Biochemist: What is the target, and where is the site?

Structural biologist: It is an EF-hand domain-containing protein from Nocardioides, possibly just one domain of it. The site spans several helices and adjoining loops. Every structure and binding effect here is a computer prediction, not a measurement.

Biochemist: The target reads: MKRVLSAAALVLAGATLTACGGAPTDASESDFCDAMTSAGQSIVEQGEKDGDEKVDFGDAIDELESTGTPEGISDDAREGFESVLDAMKELDGKTVDEVNDESDDLDGDDEFGDYYLETCSGA

Our starting minibinder, 83 residues long, reads: GVSKFKLFYKILKIFMKFIIKNAKTGGNPEEYIKMIKKLIKAAKKFLKRLKKQTTDPEEAEKEEKAIDEFLDEMEELLKELEQ

Here is the predicted structure of the unmutated complex.
């Protein structure tokens, strides 16, 4: 029984098939909300740039990736977080004009946005 | 292709939902006034670029309408906070 549990625990750890991103999944809600606020401020500043200037999402990416999402988040909302993070990595270093020409689907972005709003409002 | 909305606008909108809600429900309004002014400026620049770069007028019109509605909401919120 005990030795079989070790193998079963490994299989459960392997269930991280859904954790295709690199961000943690055990953030406190307070840390998550602080990271979203800090990242949001950095992202808005990139929107003020001229078309030939490069966007710099590096600080926002580092903050979000090091913090991750809380355990209580739904799978769809966590997918949205990872989709947004991947999109930021894709856009990082491009000029504003290049960024403005990019179009893509962000799977789970609506669910993530709803989670963020419900979890961080009033916190 | 078919509009999936410009990726940058989608990202910006997600992160600004928190600021909009907290500005309406309390806290220190000075923090949110500064961020809302930056957000308005960014959205106006994006709208100006969208009008210049359009190769799909139907798609551009949908995005312009969404951004105009966002701007109206933000300017109304700013007016309330600056009373």
């Amino acid at each position: 029984m005990k030795r079989v549990l070790s193998a079963a625990a490994l299989v459960l750890a392997g269930a991280t098939l859904t954790a295709c991103g690199g961000a943690p999944t055990d953030a406190s809600e307070s840390d998550f909300c602080d990271a979203m606020t800090s990242a949001g401020q950095s992202i808005v500043e990139q929107g003020e740039k001229d078309g030939d200037e490069k966007v710099d999402f590096g600080d926002a990416i580092d903050e979000l990736e090091s913090t991750g999402t809380p355990e209580g988040i739904s799978d769809d909302a966590r997918e949205g977080f990872e989709s947004v993070l991947d999109a930021m990595k894709e856009l990082d270093g491009k000029t504003v004009d290049e960024v403005n020409d990019e179009s893509d689907d962000l799977d789970g972005d609506d669910e993530f946005g709803d989670y963020y709003l419900e979890t961080c409002s009033g916190a | 292709g078919v509009s999936k909305f410009k990726l940058f606008y989608k990202i910006l909108k997600i992160f600004m939902k928190f600021i909009i809600k907290n500005a309406k429900t309390g806290g220190n309004p000075e923090e949110y006034i500064k961020m809302i002014k930056k957000l308005i400026k960014a959205a106006k620049k994006f709208l100006k670029r969208l009008k210049k770069q359009t190769t799909d007028p139907e798609e551009a019109e949908k995005e312009e309408k969404a951004i105009d509605e966002f701007l109206d909401e933000m300017e109304e919120l700013l007016k309330e906070l600056e009373q």

How does L39Y, in the binder's second helix, compare with that start?

Structural biologist: It is predicted to bind more tightly. The start has no reliable placement, whereas the mutant settles with Y39 grazing target V44. So light a touch hardly explains the gain, but this becomes the incumbent, our best so far.

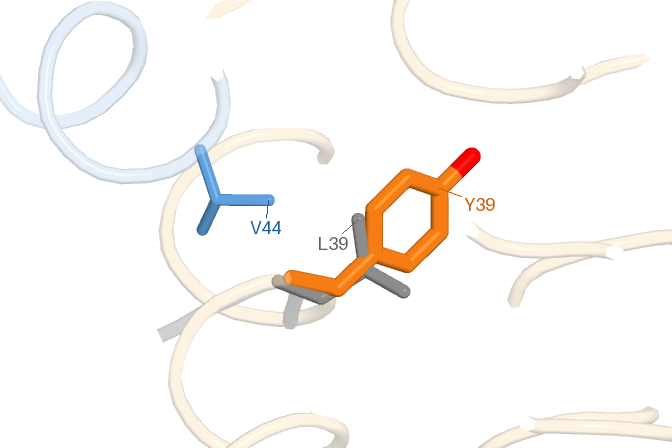
L39Y beside target V44, with the old side chain gray, the new one orange and target residues blue. Here and below, any dashes link polar atoms that lie close in one sampled model; a bond that most other predictions lack is treated as absent in the text.

Biochemist: Does R49I, in the same helix, help or hurt?

Structural biologist: It hurts, by prediction. Binder R49 hydrogen-bonds to the backbone of target K49 and lies against target N100. Isoleucine cannot donate that bond, which may be why the mutant finds no dependable pose.

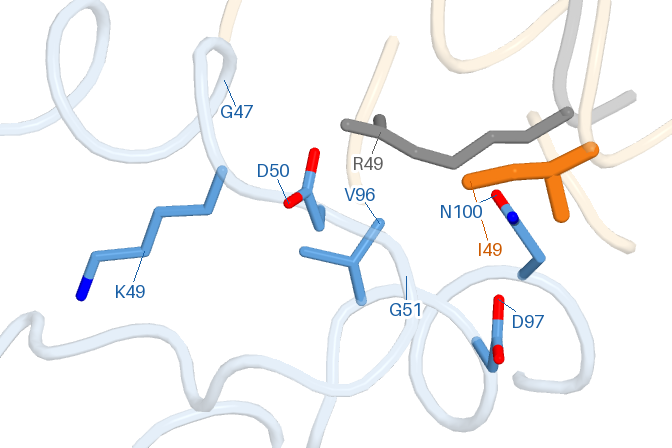
R49I near target K49, D97 and N100.

Biochemist: Is the binder improved by I11L+K17Y+N22S, in the first helix?

Structural biologist: Apparently not; predicted binding worsens. Binder I11 nestles against target I43, A87 and M88, while K17 and N22 only skim the surface. The placement becomes uncertain. Reshaping a hydrophobic contact is a plausible cause, but no mutation is tested alone.

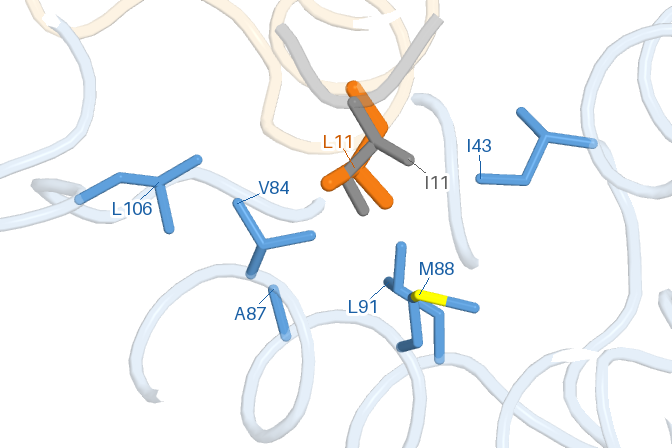
I11L among target I43, A87 and M88.

Biochemist: How does F5N+F15M+F18Y bind?

Structural biologist: Far more tightly in the model, so all three stay. Binder N5, in the opening loop, brushes target D104 and D109, a polar setting that probably suits it better than phenylalanine. In the first helix, M15 covers target T37 and G40, where F15 spread from M36 to L64. Y18 keeps target Y116 and C120 and adds T37. Binder L7 also shifts from target E102 and L106 to F57, and F8 gains I43 and V55. The interface rearranges, and no single mutation can take the credit.

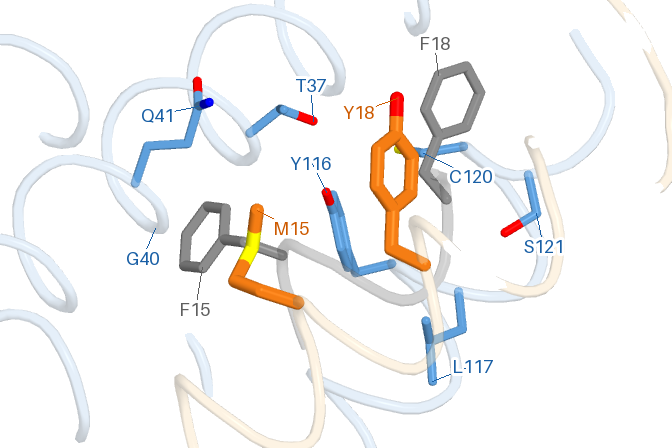
F15M and F18Y near target T37, G40, Y116 and C120, with the old binder laid onto the new pose.

Biochemist: Does L12I, in the first helix, help?

Structural biologist: It is computed to hurt. Either side chain just grazes target V44, so that contact explains little. Binder A42 and F46 lose target E48, and F46 also loses G47, suggesting that the branching change shifts the helices.

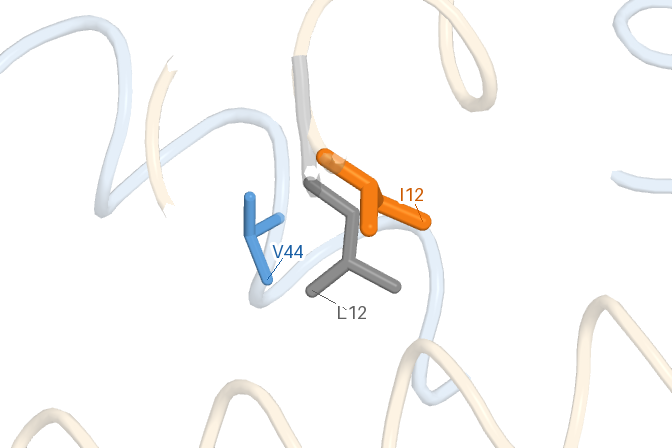
L12I beside target V44.

Biochemist: Is F46D, in the second helix, an improvement?

Structural biologist: It seems not; predicted binding is much worse. Binder F46 rests on target G47 and E48. Aspartate removes the ring and would put a negative charge near a glutamate, perhaps explaining why no convincing pose remains.

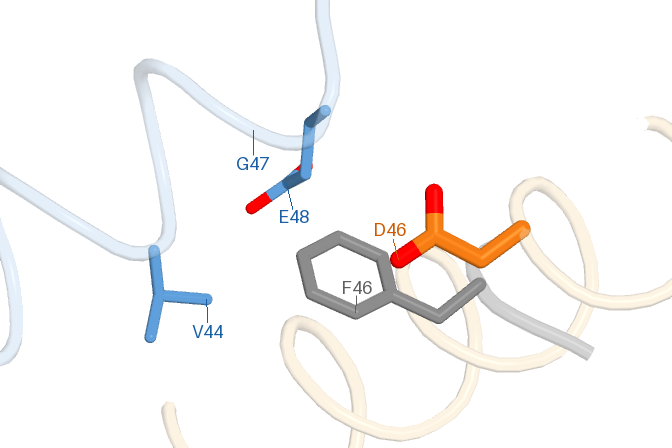
F46D near target G47 and E48, with the mutant laid onto the earlier pose.

Biochemist: How does L7E, in the first helix, compare with the incumbent?

Structural biologist: It is expected to bind far more weakly. Binder L7 sits against target F57 and L91, and the mutant has no trustworthy placement. Burying a charge among those greasy side chains is probably costly.

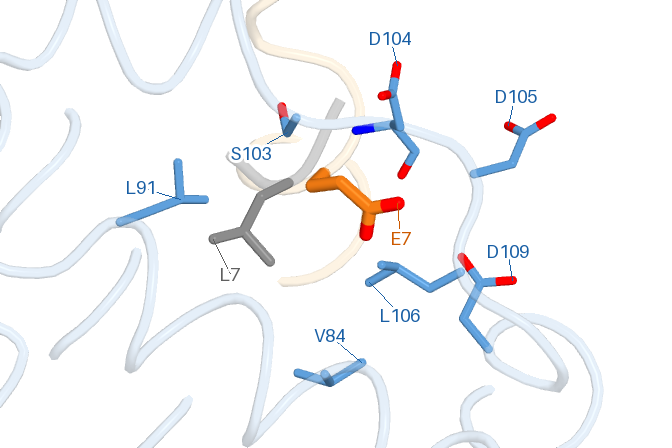
L7E near target L91, D104 and L106, with the mutant laid onto the earlier pose.

Biochemist: Does K38L+K41R, in the second helix, help or hurt?

Structural biologist: It helps in the prediction, and both are kept. Binder K38 gives up a salt bridge with target E45, but L38 lies across V44, E45 and E48. R41 pairs with target E48, where K41 had no lasting contact. Binder R49 gains a salt bridge to target D97, while F46 leaves G47 and E48. Added hydrophobic cover and new charge pairs could both contribute.

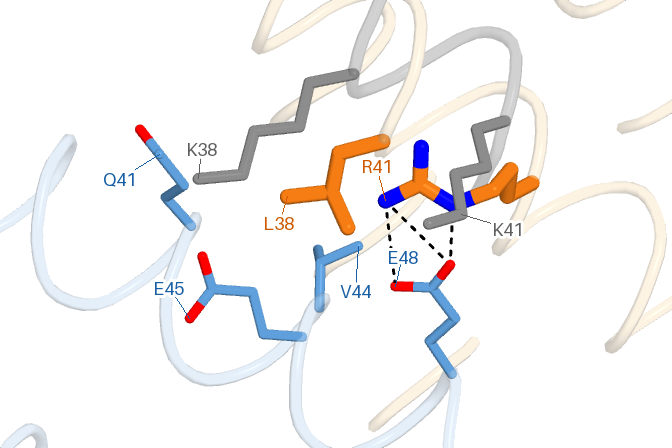
K38L and K41R near target V44, E45 and E48.

Biochemist: Does S3T+L7V+F46Y improve on that?

Structural biologist: Apparently not; modelled binding falls sharply and the pose is unresolved. Binder S3 has no regular partner, F46 now touches target N100, and L7 meets target F57, M88 and L91. Valine may be too short for that pocket, though the other mutations could matter too.

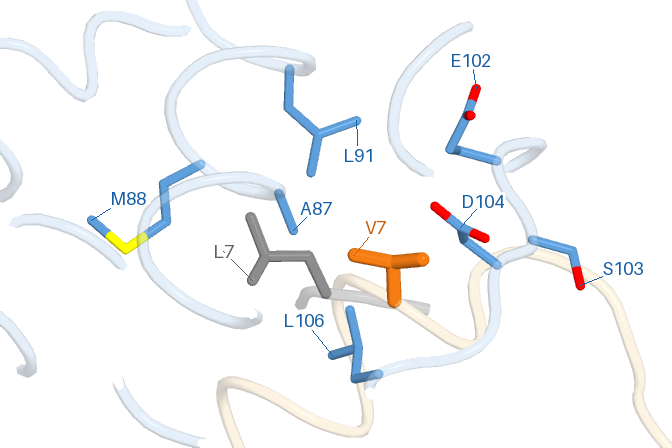
L7V near target M88, L91 and L106.

Biochemist: How does F8Y+L12A+K17R, all in the first helix, bind?

Structural biologist: Much more weakly, by prediction, with no settled pose. Binder F8 is enclosed by target I43, Q46, G47, V55, F57, V96, V99 and N100, where an added hydroxyl may fit poorly. But alanine also shortens the side chain resting on target V44, and arginine alters the one on L117, so the cause stays open.

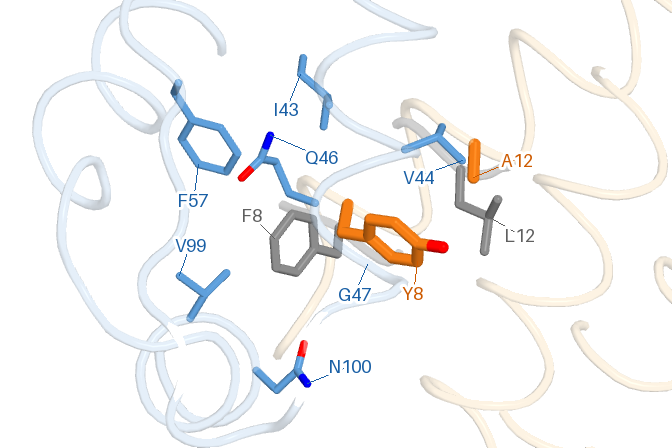
F8Y and L12A near target I43, V44, F57 and V99.

Biochemist: Does K6N, in the opening loop, help or hurt?

Structural biologist: The model says it helps, making this the incumbent. Binder K6 simply leans on target N100; N6 also hydrogen-bonds to its backbone. Binder S3 gains target S103, and K45 bonds to the backbone of target G47, although K10 loses its salt bridge to target D110. The short amide may help pin the loop.

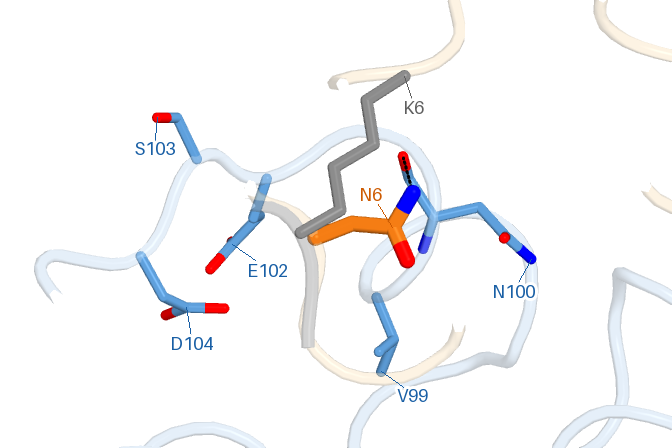
K6N near target V99, N100 and E102.

Biochemist: Is the binder improved by F8K+K10Q+A42L?

Structural biologist: It appears not; predicted binding is far worse, with no credible placement. Binder F8 gives way to a charge in its largely hydrophobic pocket, and glutamine cannot keep K10's salt bridge with target D109. A42, which skims target V44 and E48, gains bulk. I suspect F8K most, but it is not isolated.

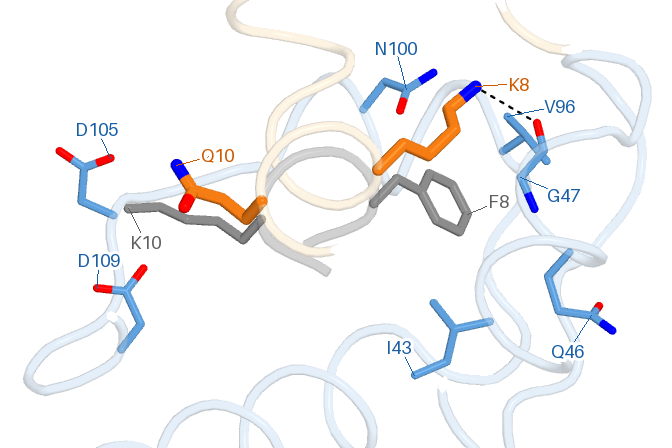
F8K and K10Q near target I43, V96 and D109.

Biochemist: How does L12V+M15L compare?

Structural biologist: It is modelled to bind much more weakly. Binder V12 still touches target V44, while L15 keeps G40 but trades T37 for Y116. Binder Y39 moves from target V44 to Q41. Methionine's unbranched chain may fit better over the glycine, though either mutation could cause the shift.

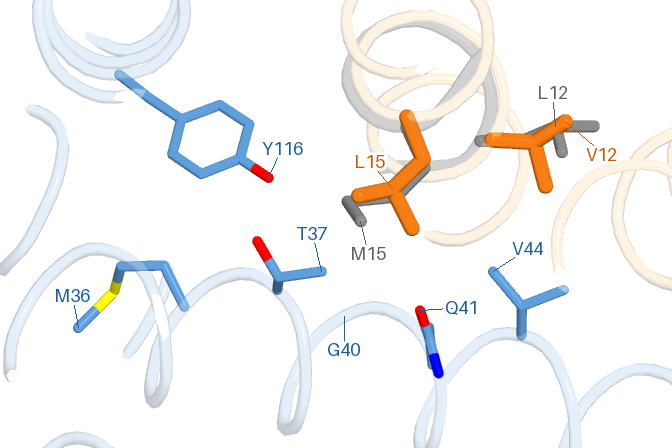
M15L and L12V near target T37, G40, V44 and Y116.

Biochemist: Does Q53K, in a binder loop, help or hurt?

Structural biologist: Neither, by prediction, so the incumbent stays. Binder Q53 has no persistent contact, and K53 forms a salt bridge with target D101. A charge pair at the rim may barely repay the water it displaces.

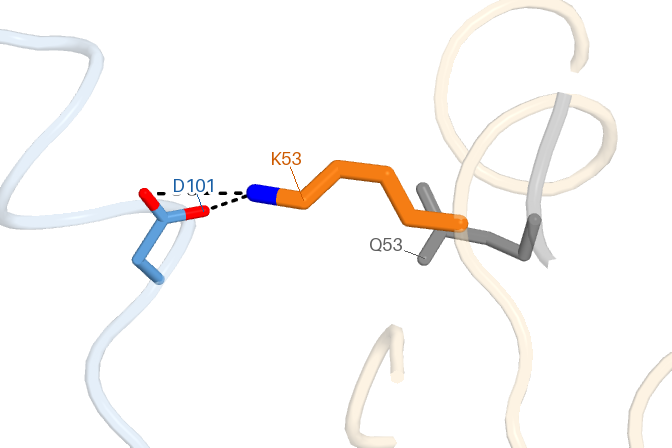
Q53K beside target D101.

Biochemist: Is I14L, in the first helix, an improvement?

Structural biologist: It seems not; predicted binding hardly changes, and I14 stays. Both side chains cover target G113 and Y116. Leucine adds L117, while binder K45 loses its bond to target G47. This patch seems to accept either shape.

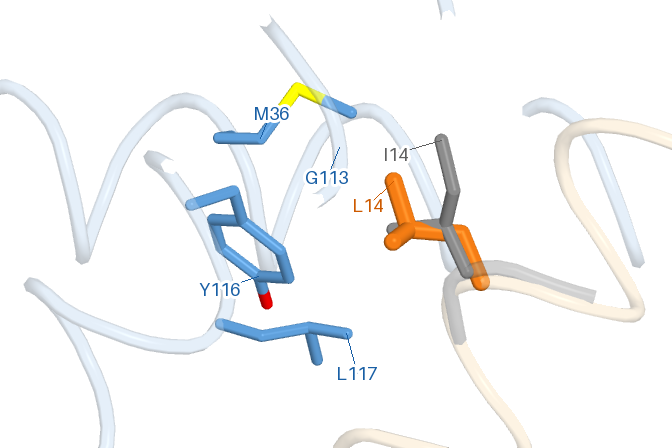
I14L near target G113, Y116 and L117.

Biochemist: How does Y39F bind against the incumbent?

Structural biologist: More weakly, in the model. Binder F39 keeps target V44 and adds Q41, but binder K45 loses its bonds to the backbone of target G47 and K49. Tyrosine outdoes both leucine and phenylalanine, so its hydroxyl may help position the helix, though it shows no hydrogen bond to the target in the incumbent.

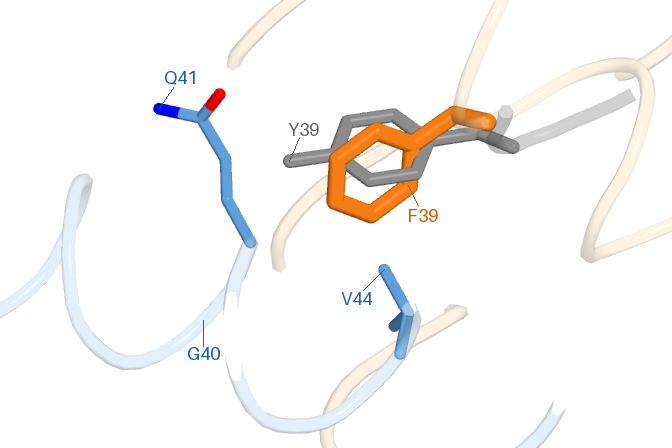
Y39F near target Q41 and V44.

Biochemist: Does M15H+K21E+R41K help or hurt?

Structural biologist: It is predicted to hurt badly. Binder H15 bonds to the backbone of target M36 and, like L15, trades T37 for Y116. E21 bonds to target S121, which K21 only brushed, and K41 retains the bridge to target E48. However, binder N6 and K45 lose backbone bonds to target N100 and G47, and Y18 leaves target T37. The new bonds apparently cannot offset this rearrangement, whichever mutation drives it.

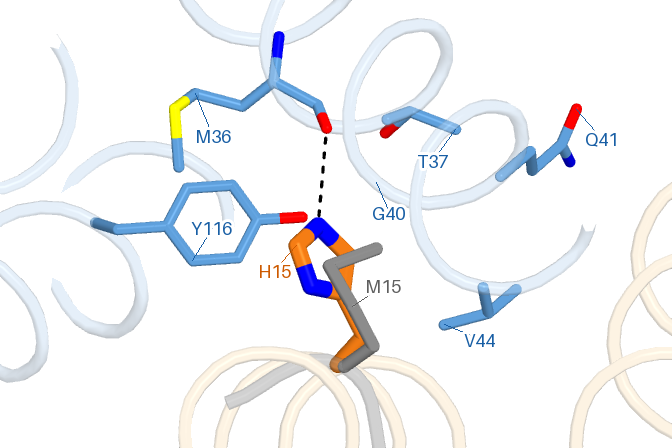
M15H near target M36, T37, G40 and Y116.

Biochemist: Which design is best overall?

Structural biologist: The one carrying F5N+K6N+F15M+F18Y+K38L+Y39Y's parent change aside, that is, F5N+K6N+F15M+F18Y+K38L+L39Y+K41R. It has a confidently modelled interface and is predicted to bind far better than the start: GVSKNNLFYKILKIMMKYIIKNAKTGGNPEEYIKMIKLYIRAAKKFLKRLKKQTTDPEEAEKEEKAIDEFLDEMEELLKELEQ

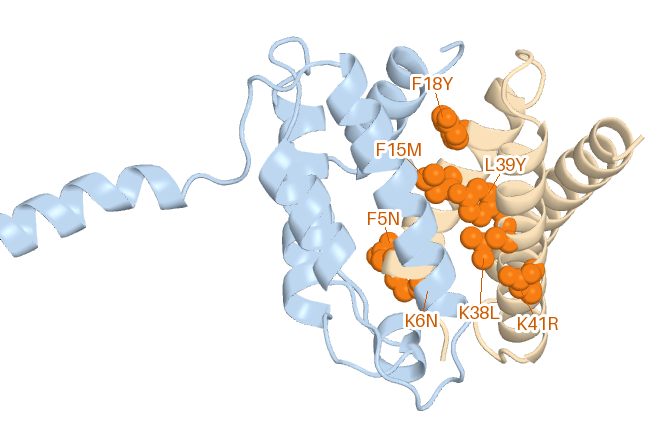
The final complex, with the target pale blue, the binder pale orange and side chains that differ from the start as orange spheres.

Biochemist: So what does this target want from a binder?

Structural biologist: The predictions favor a hydrophobic first helix: binder L7 and F8 in the pocket around target F57, I11 against I43, and isoleucine or leucine at binder position 14 against target Y116. They favor binder M15 and Y18 over target T37, and L12, L38 and Y39 on target V44, although several of these preferences rest on combined mutations.

Around that core, they favor binder N6 bonding to the backbone of target N100, K45 to that of G47, and K10, R41 and R49 pairing with target D109, E48 and D97. They disfavor charge in the hydrophobic pocket, aspartate at binder position 46, isoleucine at 12 or 49, and removing the hydroxyl of binder Y39. An extra salt bridge at the rim brings no predicted gain by itself.